Two helices on an acidic ridge: redesigning a small binder, one variant at a time

The surface this binder covers is mostly helical, and it has two characters. One stretch is studded with acidic side chains, with a few arginines among them. The other is lined with small residues, alanine and threonine, and runs into a glycine-containing loop. The first suggests positive charge and hydrogen bonds; the second suggests side chains that fit closely against a low, fairly smooth surface.

The target is annotated as a translation initiation inhibitor, and the binder is a 68-residue minibinder. Every structure and every outcome below is computed, not measured, so read each statement about binding as a model's forecast.

Target sequence: MTDTADHPYSPAKRVGNHIYVSGALSVDRDYQPVASRREALDAALERMTERLATAGGELRHVVKLTYFVTDLTLREEANQQFHNHFSEARPARTFLEVSRLPYGSTVEIDAIAYVGED
Starting binder: EVRFPNGLTLREQLRSLYRTAVSLIERILSQPADGAEGEAYQRRRVRRVLDNTAAKFAEAIEWNRANQ

Structure prediction before any mutation:
Amino acid sequence: MTDTADHPYSPAKRVGNHIYVSGALSVDRDYQPVASRREALDAALERMTERLATAGGELRHVVKLTYFVTDLTLREEANQQFHNHFSEARPARTFLEVSRLPYGSTVEIDAIAYVGED
Amino acid sequence: EVRFPNGLTLREQLRSLYRTAVSLIERILSQPADGAEGEAYQRRRVRRVLDNTAAKFAEAIEWNRANQ
């Protein structure tokens, strides 16, 4: 049983101008799952964005996102979230259902970002 | 000058965290809130962003101090 916030991996890893963000789970600070469907999507995206910031990246730098969910019916709400956060240069996205996520989470989001000039 | 593994100084790290918090809060507040329940949810999200950011500030400051 894991009872700490210890990460045996980098929450965000920067290699040159590329940032790789480890999957951010829909949990609170105590690693308890966020129950509401919309709130889980928001929590995961916010945590991903905060991890990205530790490596100097911003949402506008994201080029690819992957959404792992335990309930595929979240897709419509995830689409609305995506539209609200990305406008013209929308990142690529994979969206898939998985059997389980750590800590009983319902959403996990990872990202790849590029911070070079474009 | 001490740099985090990502290459940022403490100042750059804190600035990046701050800018992200501001951006997230601006986006939250720009979305429609449906009545009192929607407004309560907005406040909860803003609170969460601020709390998470404060925690990451503390982590960055502690890491920097421990690695002087």

In the starting model, helix 1 of the binder runs along the target's Thr49, Ala53 and Thr54, while helix 2 sets a row of arginines against the target's Glu39, Asp42 and Glu46. Each variant is compared with the current lead, which at first is this starting design.

The first variant is L17I. Leu17, in helix 1, rests against the target's Ala53. The L17I variant is predicted to bind the target less tightly than the current lead. Ile17 only grazes Ala53. The two side chains are equally greasy, so the likely problem is shape: isoleucine branches closer to the backbone and seems to fit this spot less well. The starting design stays the lead.

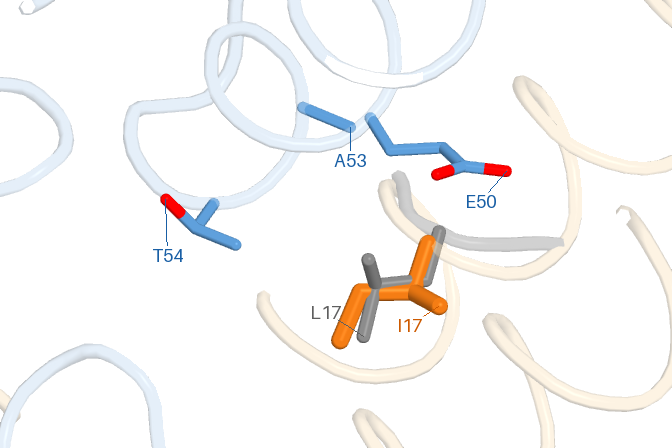
Close-up of L17I, with the old side chain in gray, the new one in orange and the target's Glu50, Ala53 and Thr54 in blue. Each close-up shows one of several predicted models, with close polar atoms joined by dashes; only those that persist from model to model count as bonds in the text.

Next come two replacements in helix 2, Y41N and R48N. Tyr41 lies against the target's Arg38 and Glu39 and hydrogen-bonds to Asp42. Arg48 forms salt bridges with Glu39 and Glu46 and covers Ala43. With both changes made, the target is expected to be bound worse than by the current lead. Asn41 keeps only Glu39, and Asn48 just brushes the target's Arg29 and Glu50. The pair gives up an aromatic ring and a positive charge facing acids, a plausible cause, though the two losses can't be separated. The lead is unchanged.

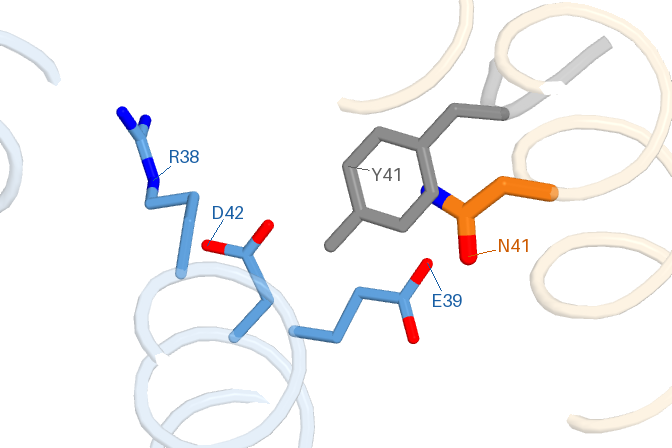
Close-up of Y41N beside the target's Arg38, Glu39 and Asp42.

K56N tests the far part of helix 2, where Lys56 lies along the target's Glu50 and Thr54. Predicted affinity, with the current lead as reference, is maintained. Asn56 makes only slight contact with Glu50, while the binder's Leu17 picks up Thr54. Lys56 had no salt bridge in the lead's model, which may be why losing its charge costs little. With no gain to carry forward, the starting design remains the lead.

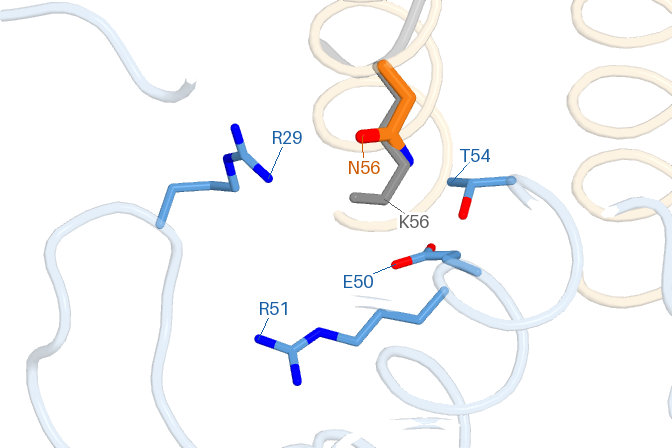
Close-up of K56N, with the target's Arg29, Glu50, Arg51 and Thr54.

L8E puts a charge in the loop before helix 1. Leu8 lightly touches the target's Thr54, Ala55 and Gly56. The L8E variant is predicted to bind less tightly than the current lead. Glu8 still skims Thr54 and Gly56 but gains no partner for its charge, and a carboxylate probably suits this small, uncharged patch poorly. The lead stays as it was.

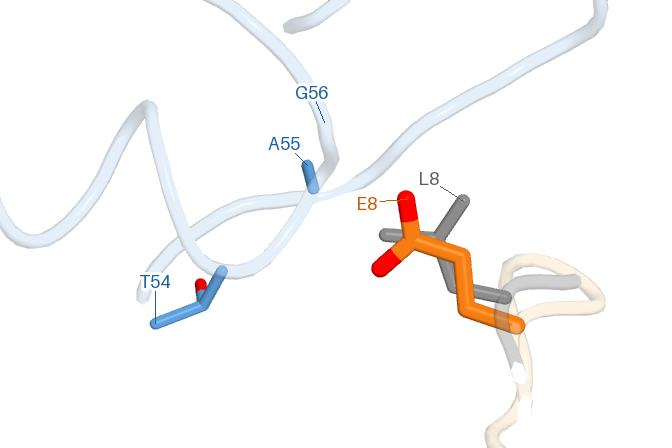
Close-up of L8E near the target's Thr54, Ala55 and Gly56.

R27T acts at the other end of helix 1. The side chain of Arg27 hydrogen-bonds to the backbone of the target's Asn84 and His85 and lies against His85. Following R27T, the target is predicted to be bound better than by the current lead. Thr27 keeps His85 but loses both hydrogen bonds. Elsewhere the binder's Leu8 settles on Ala55, Gln31 on Asn84 and Val49 on Glu46. Perhaps a shorter side chain lets the rest of the interface settle, but the contacts don't prove it. Because this is a single replacement, the predicted gain belongs to it, and Thr27 is carried forward in the new lead.

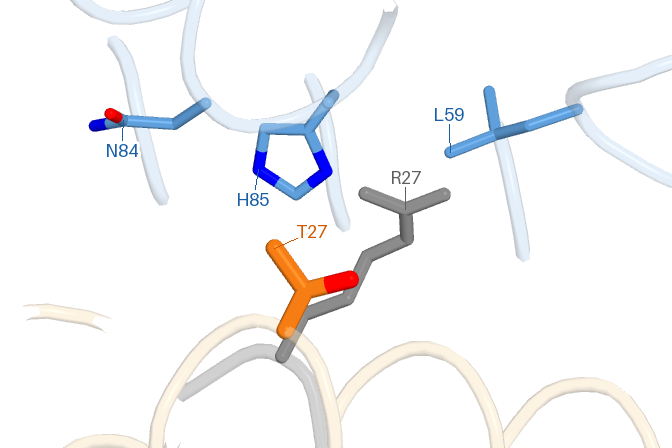
Close-up of R27T, with the target's Leu59, Asn84 and His85.

L8V and R48Q are then tried together. In this lead, Leu8 rests on the target's Ala55, and Arg48 has a salt bridge with Glu46. Modelled affinity decreases relative to the current lead. Val8 does find Arg14 and Ala55, but Gln48 has no lasting contact with the target. A neutral side chain can't replace Arg48's charge pairing, which may explain the drop, though valine could share the blame. The Thr27 design stays in front.

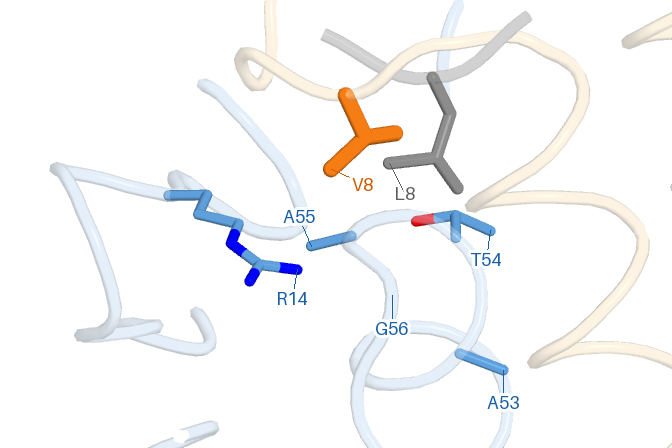
Close-up of L8V, with the target's Arg14, Ala53, Thr54, Ala55 and Gly56.

Q13R and I28L both fall in helix 1. The Gln13 side chain hydrogen-bonds to the backbone of the target's Thr54 and lies against that residue; Ile28 just brushes Glu46. This variant is predicted to bind the target more tightly than the current lead. Oddly, Arg13 keeps Thr54 but drops the hydrogen bond, and Leu28 has no steady contact at all. The binder's Leu8 reaches Gly56 and Thr27 reaches Asn84, yet Arg45 loses its salt bridge with Asp42. The contacts don't explain the gain, and neither replacement can claim it alone. Both join Thr27 in the new lead.

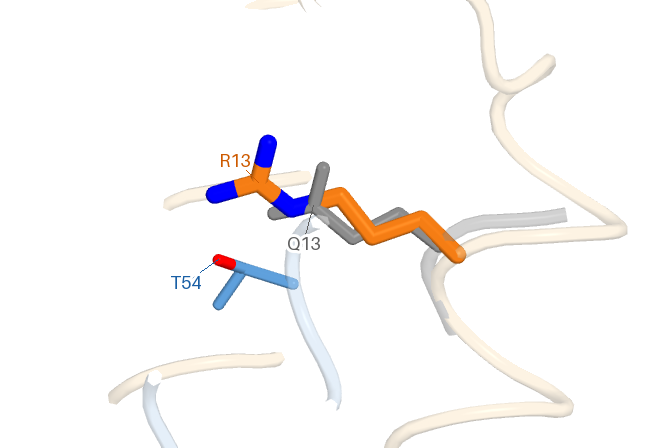
Close-up of Q13R beside the target's Thr54.

N6P and R13K follow. The side chain of Asn6, in the first loop, hydrogen-bonds to the backbone of the target's Ala12 and Arg14 and also touches Arg14 and Ala55. Arg13 sits against Thr54. With these changes, the target is expected to be bound far worse than by the current lead. Pro6 loses all of those contacts, while Lys13 turns to a salt bridge with the target's Asp3. Proline has no polar side chain to replace asparagine's, a likely part of the trouble, but the lysine changed too. The lead is kept.

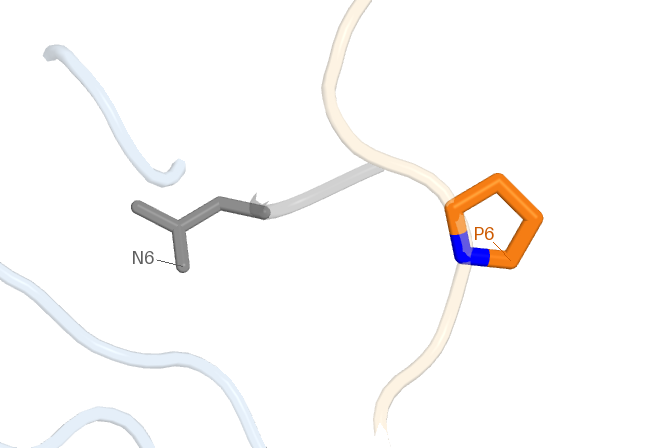
Close-up of N6P, with the old binder laid onto the new pose and no target residue close enough to be drawn.

The next variant combines L8I and T20S. Leu8 sits on the target's Ala55 and Gly56, while Thr20, in helix 1, covers Thr49 and Ala53. Predicted affinity for the target increases relative to the current lead. Ile8 now meets Arg14 and Ala55, and Ser20 only skims Thr49, Ala53, Gly57 and Glu58. Around them, the side chains of Asn6 and Arg13 both hydrogen-bond to the backbone of Thr54, and Ser16 adds contact with Ala53. The smaller serine may let helix 1 sit more comfortably, but the two effects can't be untangled. Ile8 and Ser20 join Arg13, Thr27 and Leu28 in the new lead.

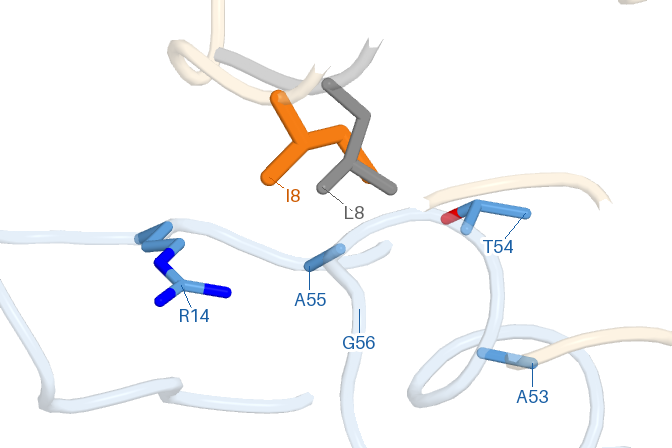
Close-up of L8I, with the target's Arg14, Ala53, Thr54, Ala55 and Gly56.

S23A and Y41F each remove a hydroxyl. Ser23 lightly touches the target's Leu59; Tyr41 still lies on Arg38 and Glu39 and hydrogen-bonds to Asp42. The double variant is predicted to bind far less tightly than the current lead. Phe41 retains only Glu39, and Ala23 has no steady contact. Phenylalanine keeps the ring but cannot make tyrosine's hydrogen bond to Asp42, a reasonable suspect, although S23A is not tested by itself. The lead holds.

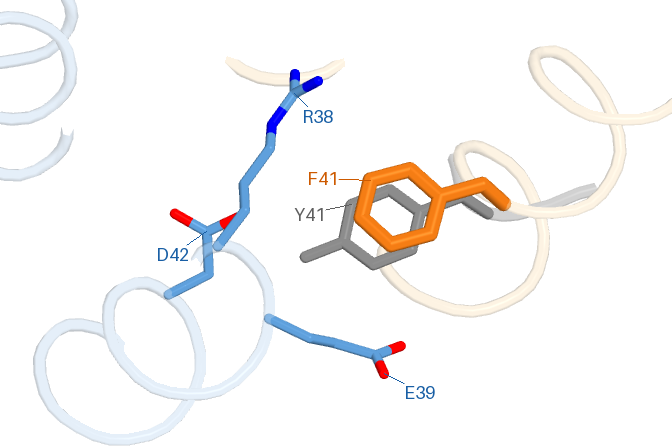
Close-up of Y41F, with the target's Arg38, Glu39 and Asp42.

R13Q returns position 13 to its original residue, alongside W63Y. Arg13 now has a side-chain hydrogen bond to the Thr54 backbone and rests on that residue, while Trp63, in helix 2, has no steady contact with the target. With both changes, the target is predicted to be bound about as well as by the current lead. Gln13 makes the same two contacts as Arg13, and Tyr63 only grazes the target's Thr2. Glutamine's polar side chain seems able to do the same job here. The lead does not change.

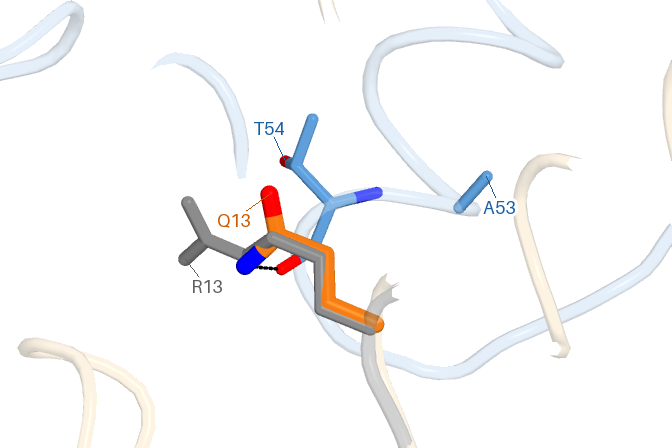
Close-up of R13Q beside the target's Ala53 and Thr54.

S20V and L24E are neighbors on helix 1. Ser20 lightly touches the target's Thr49, Ala53, Gly57 and Glu58; Leu24 lies against Glu46 and Thr49. Computed affinity falls far below that of the current lead. Val20 makes firmer contact with Thr49, Ala53 and Glu58, but Glu24 only brushes Glu46, and the binder's Ser16 loses its hydrogen bond to the Ala53 backbone. Placing an acid beside an acid is probably unfavorable, though the bulkier valine may also contribute. The lead stands.

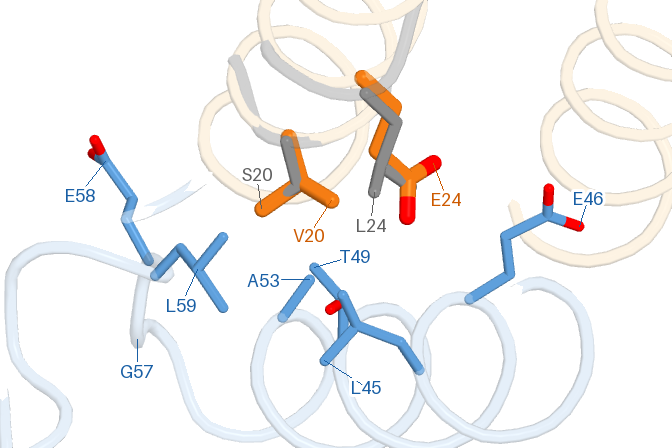
Close-up of S20V and L24E, with the target's Leu45, Glu46, Thr49, Ala53, Gly57, Glu58 and Leu59.

R13Q appears again, now with N52D. Arg13 has its two contacts with Thr54, and Asn52, in helix 2, hydrogen-bonds to the target's Glu50 and lies against it. The variant is predicted to bind about as tightly as the current lead. Gln13 again reproduces Arg13's contacts. Asp52 forms a salt bridge with the target's Arg29 but sits near the like-charged Glu50, so attraction and repulsion may roughly cancel. The lead remains in place.

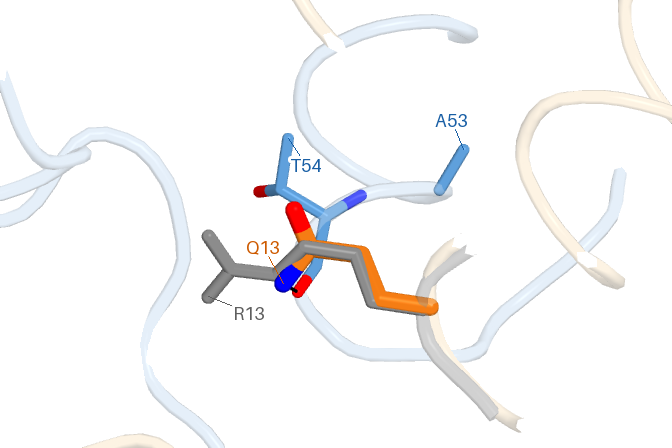
Close-up of R13Q in the variant that also carries N52D, with the target's Ala53 and Thr54.

R45H and N52H put two histidines in helix 2. Arg45 has salt bridges with the target's Glu39 and Glu46; Asn52 hydrogen-bonds to Glu50. With both in place, the target is expected to be bound far worse than by the current lead. His52 keeps Asn52's contacts, while His45 touches Asp42 and Glu46 and hydrogen-bonds to Glu46, without a salt bridge. Histidine is usually only weakly charged at neutral pH, so position 45 is the likelier weak point, but the pairing leaves doubt. The lead is retained.

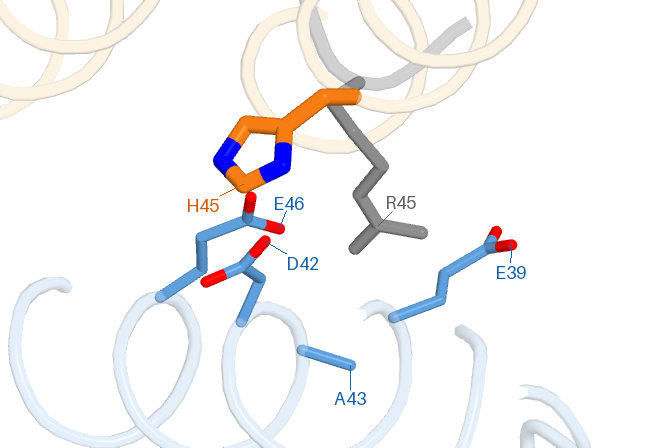
Close-up of R45H, with the target's Glu39, Asp42, Ala43 and Glu46.

I8V and S20L revisit two positions. Ile8 rests on the target's Arg14 and Ala55, and Ser20 makes its light contacts with Thr49, Ala53, Gly57 and Glu58. Predicted affinity drops far below the current lead's. Val8 keeps Ala55 but loses Arg14. Leu20 gains firm contact with Thr49, Ala53, Glu58 and Leu59, yet Ser16's hydrogen bond to the Ala53 backbone disappears. The larger leucine may crowd the helix, so added contact need not mean a better fit. The lead is unaltered.

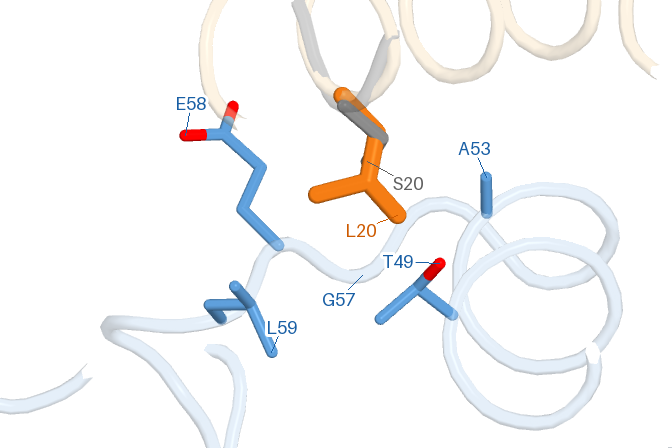
Close-up of S20L, with the target's Thr49, Ala53, Gly57, Glu58 and Leu59.

R13Y is a single replacement at the Thr54 contact, where Arg13 both hydrogen-bonds to the backbone and touches the residue. The R13Y variant is predicted to bind less tightly than the current lead. Tyr13 hydrogen-bonds to the target's Thr2 and lies on Ala53 and Thr54, but the bond to the Thr54 backbone is gone, as is Ser16's bond to Ala53. A bulky ring probably disturbs its neighbors here. Arg13 stays.

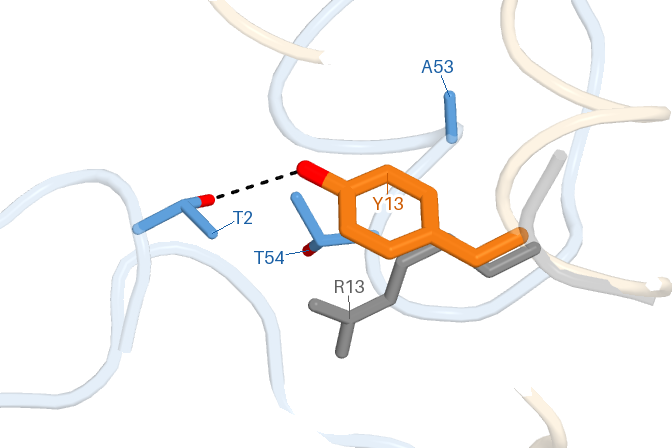
Close-up of R13Y, with the target's Thr2, Ala53 and Thr54.

Y41N returns, this time with N52K. Tyr41 has its contacts with Arg38, Glu39 and Asp42, and Asn52 its hydrogen bond to Glu50. With these two changes, the target is predicted to be bound far worse than by the current lead. Asn41 just grazes Glu39, and Lys52 still lies along Glu50 without the hydrogen bond. Asparagine is too small to replace tyrosine's aromatic surface, a probable factor, though Lys52 may matter too. The lead is the same as before.

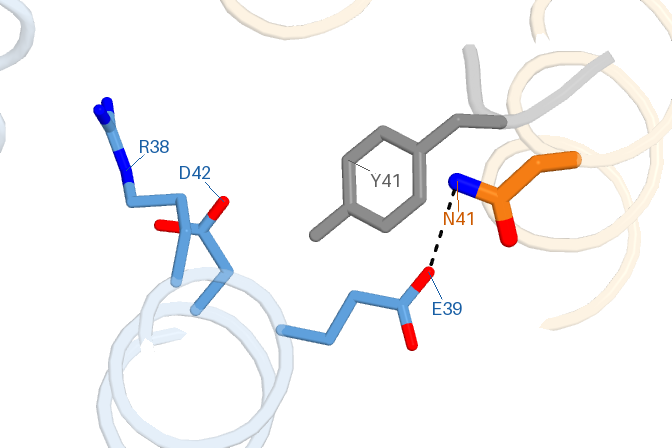
Close-up of Y41N in the variant that also carries N52K, with the target's Arg38, Glu39 and Asp42.

S16M changes a small polar residue in the middle of helix 1. The Ser16 side chain hydrogen-bonds to the backbone of the target's Ala53 and sits close to Ala53 and Gly56. The S16M variant is predicted to bind far less tightly than the current lead. Met16 covers Ala53, Gly56 and Glu58 but cannot make the hydrogen bond. Its extra length may also disturb the fit, since the binder's Ile8 loses Arg14. Ser16 is kept.

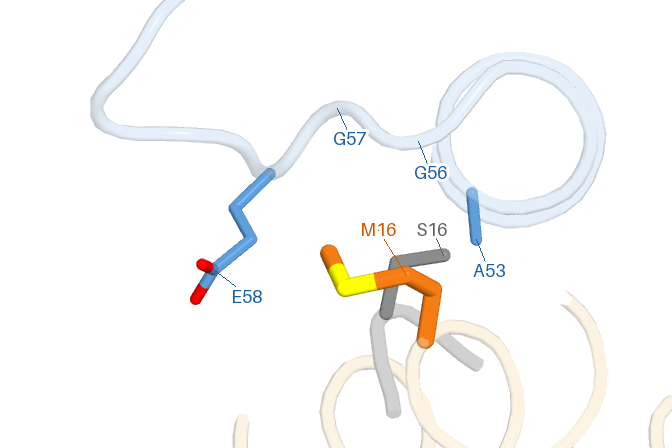
Close-up of S16M, with the target's Ala53, Gly56, Gly57 and Glu58.

R45K is paired with A55L, both in the binder's helix 2. Arg45 bridges the target's Glu39 and Glu46; the binder's own Ala55 has no steady contact. Modelled affinity decreases relative to the current lead. Lys45 forms salt bridges with Asp42 and Glu46 but loses Glu39, and Leu55 lies against the target's Arg29. Lysine keeps the positive charge, so charge alone doesn't explain the result, and the contacts don't show which replacement is responsible. The lead stands.

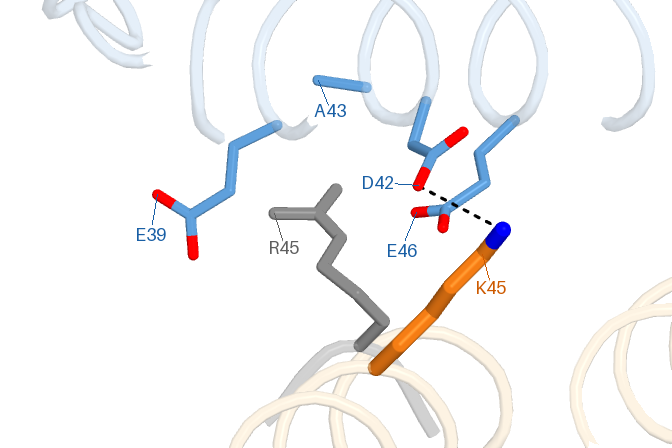
Close-up of R45K, with the target's Glu39, Asp42, Ala43 and Glu46.

The overall best is therefore the lead set by L8I and T20S, which differs from the starting design by L8I, Q13R, T20S, R27T and I28L. It is predicted to bind far better than the start, and its interface is modelled with confidence.

Best design: EVRFPNGITLRERLRSLYRSAVSLIETLLSQPADGAEGEAYQRRRVRRVLDNTAAKFAEAIEWNRANQ

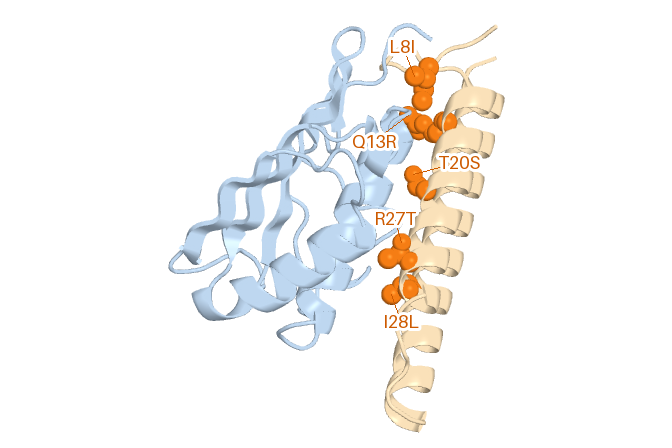
The whole final complex, target in pale blue and binder in pale orange, with the side chains that differ from the start shown as orange spheres.

What does this target want from a binder? Along its Ala53 and Thr54, the predictions favor a close-fitting helix 1. Position 16 should be a small serine that can reach the Ala53 backbone, and position 17 leucine rather than isoleucine. Serine looks best at position 20, where both larger replacements did poorly, though each came with another change. Position 13 accepts arginine or glutamine, but not tyrosine. Position 8 wants a greasy side chain and no acid; isoleucine is in the best design, while valine appeared only in weaker pairs. At position 27, near Asn84 and His85, threonine is favored over arginine, the clearest single gain.

Facing the acidic residues, helix 2 does best with arginines at 44, 45 and 48, although 44 was never varied and the evidence at the other two comes from pairs. Tyr41 looks valuable for its ring and its hydrogen bond to Asp42, again with that caution. Asn52 suits Glu50, with aspartate a possible alternative. Position 56 is more forgiving.

What to avoid, on these predictions, is bulk where helix 1 lies close to the target and, probably, negative charge facing Glu46. More contact is not a reliable sign of tighter predicted binding: several variants gained contacts and still fell behind.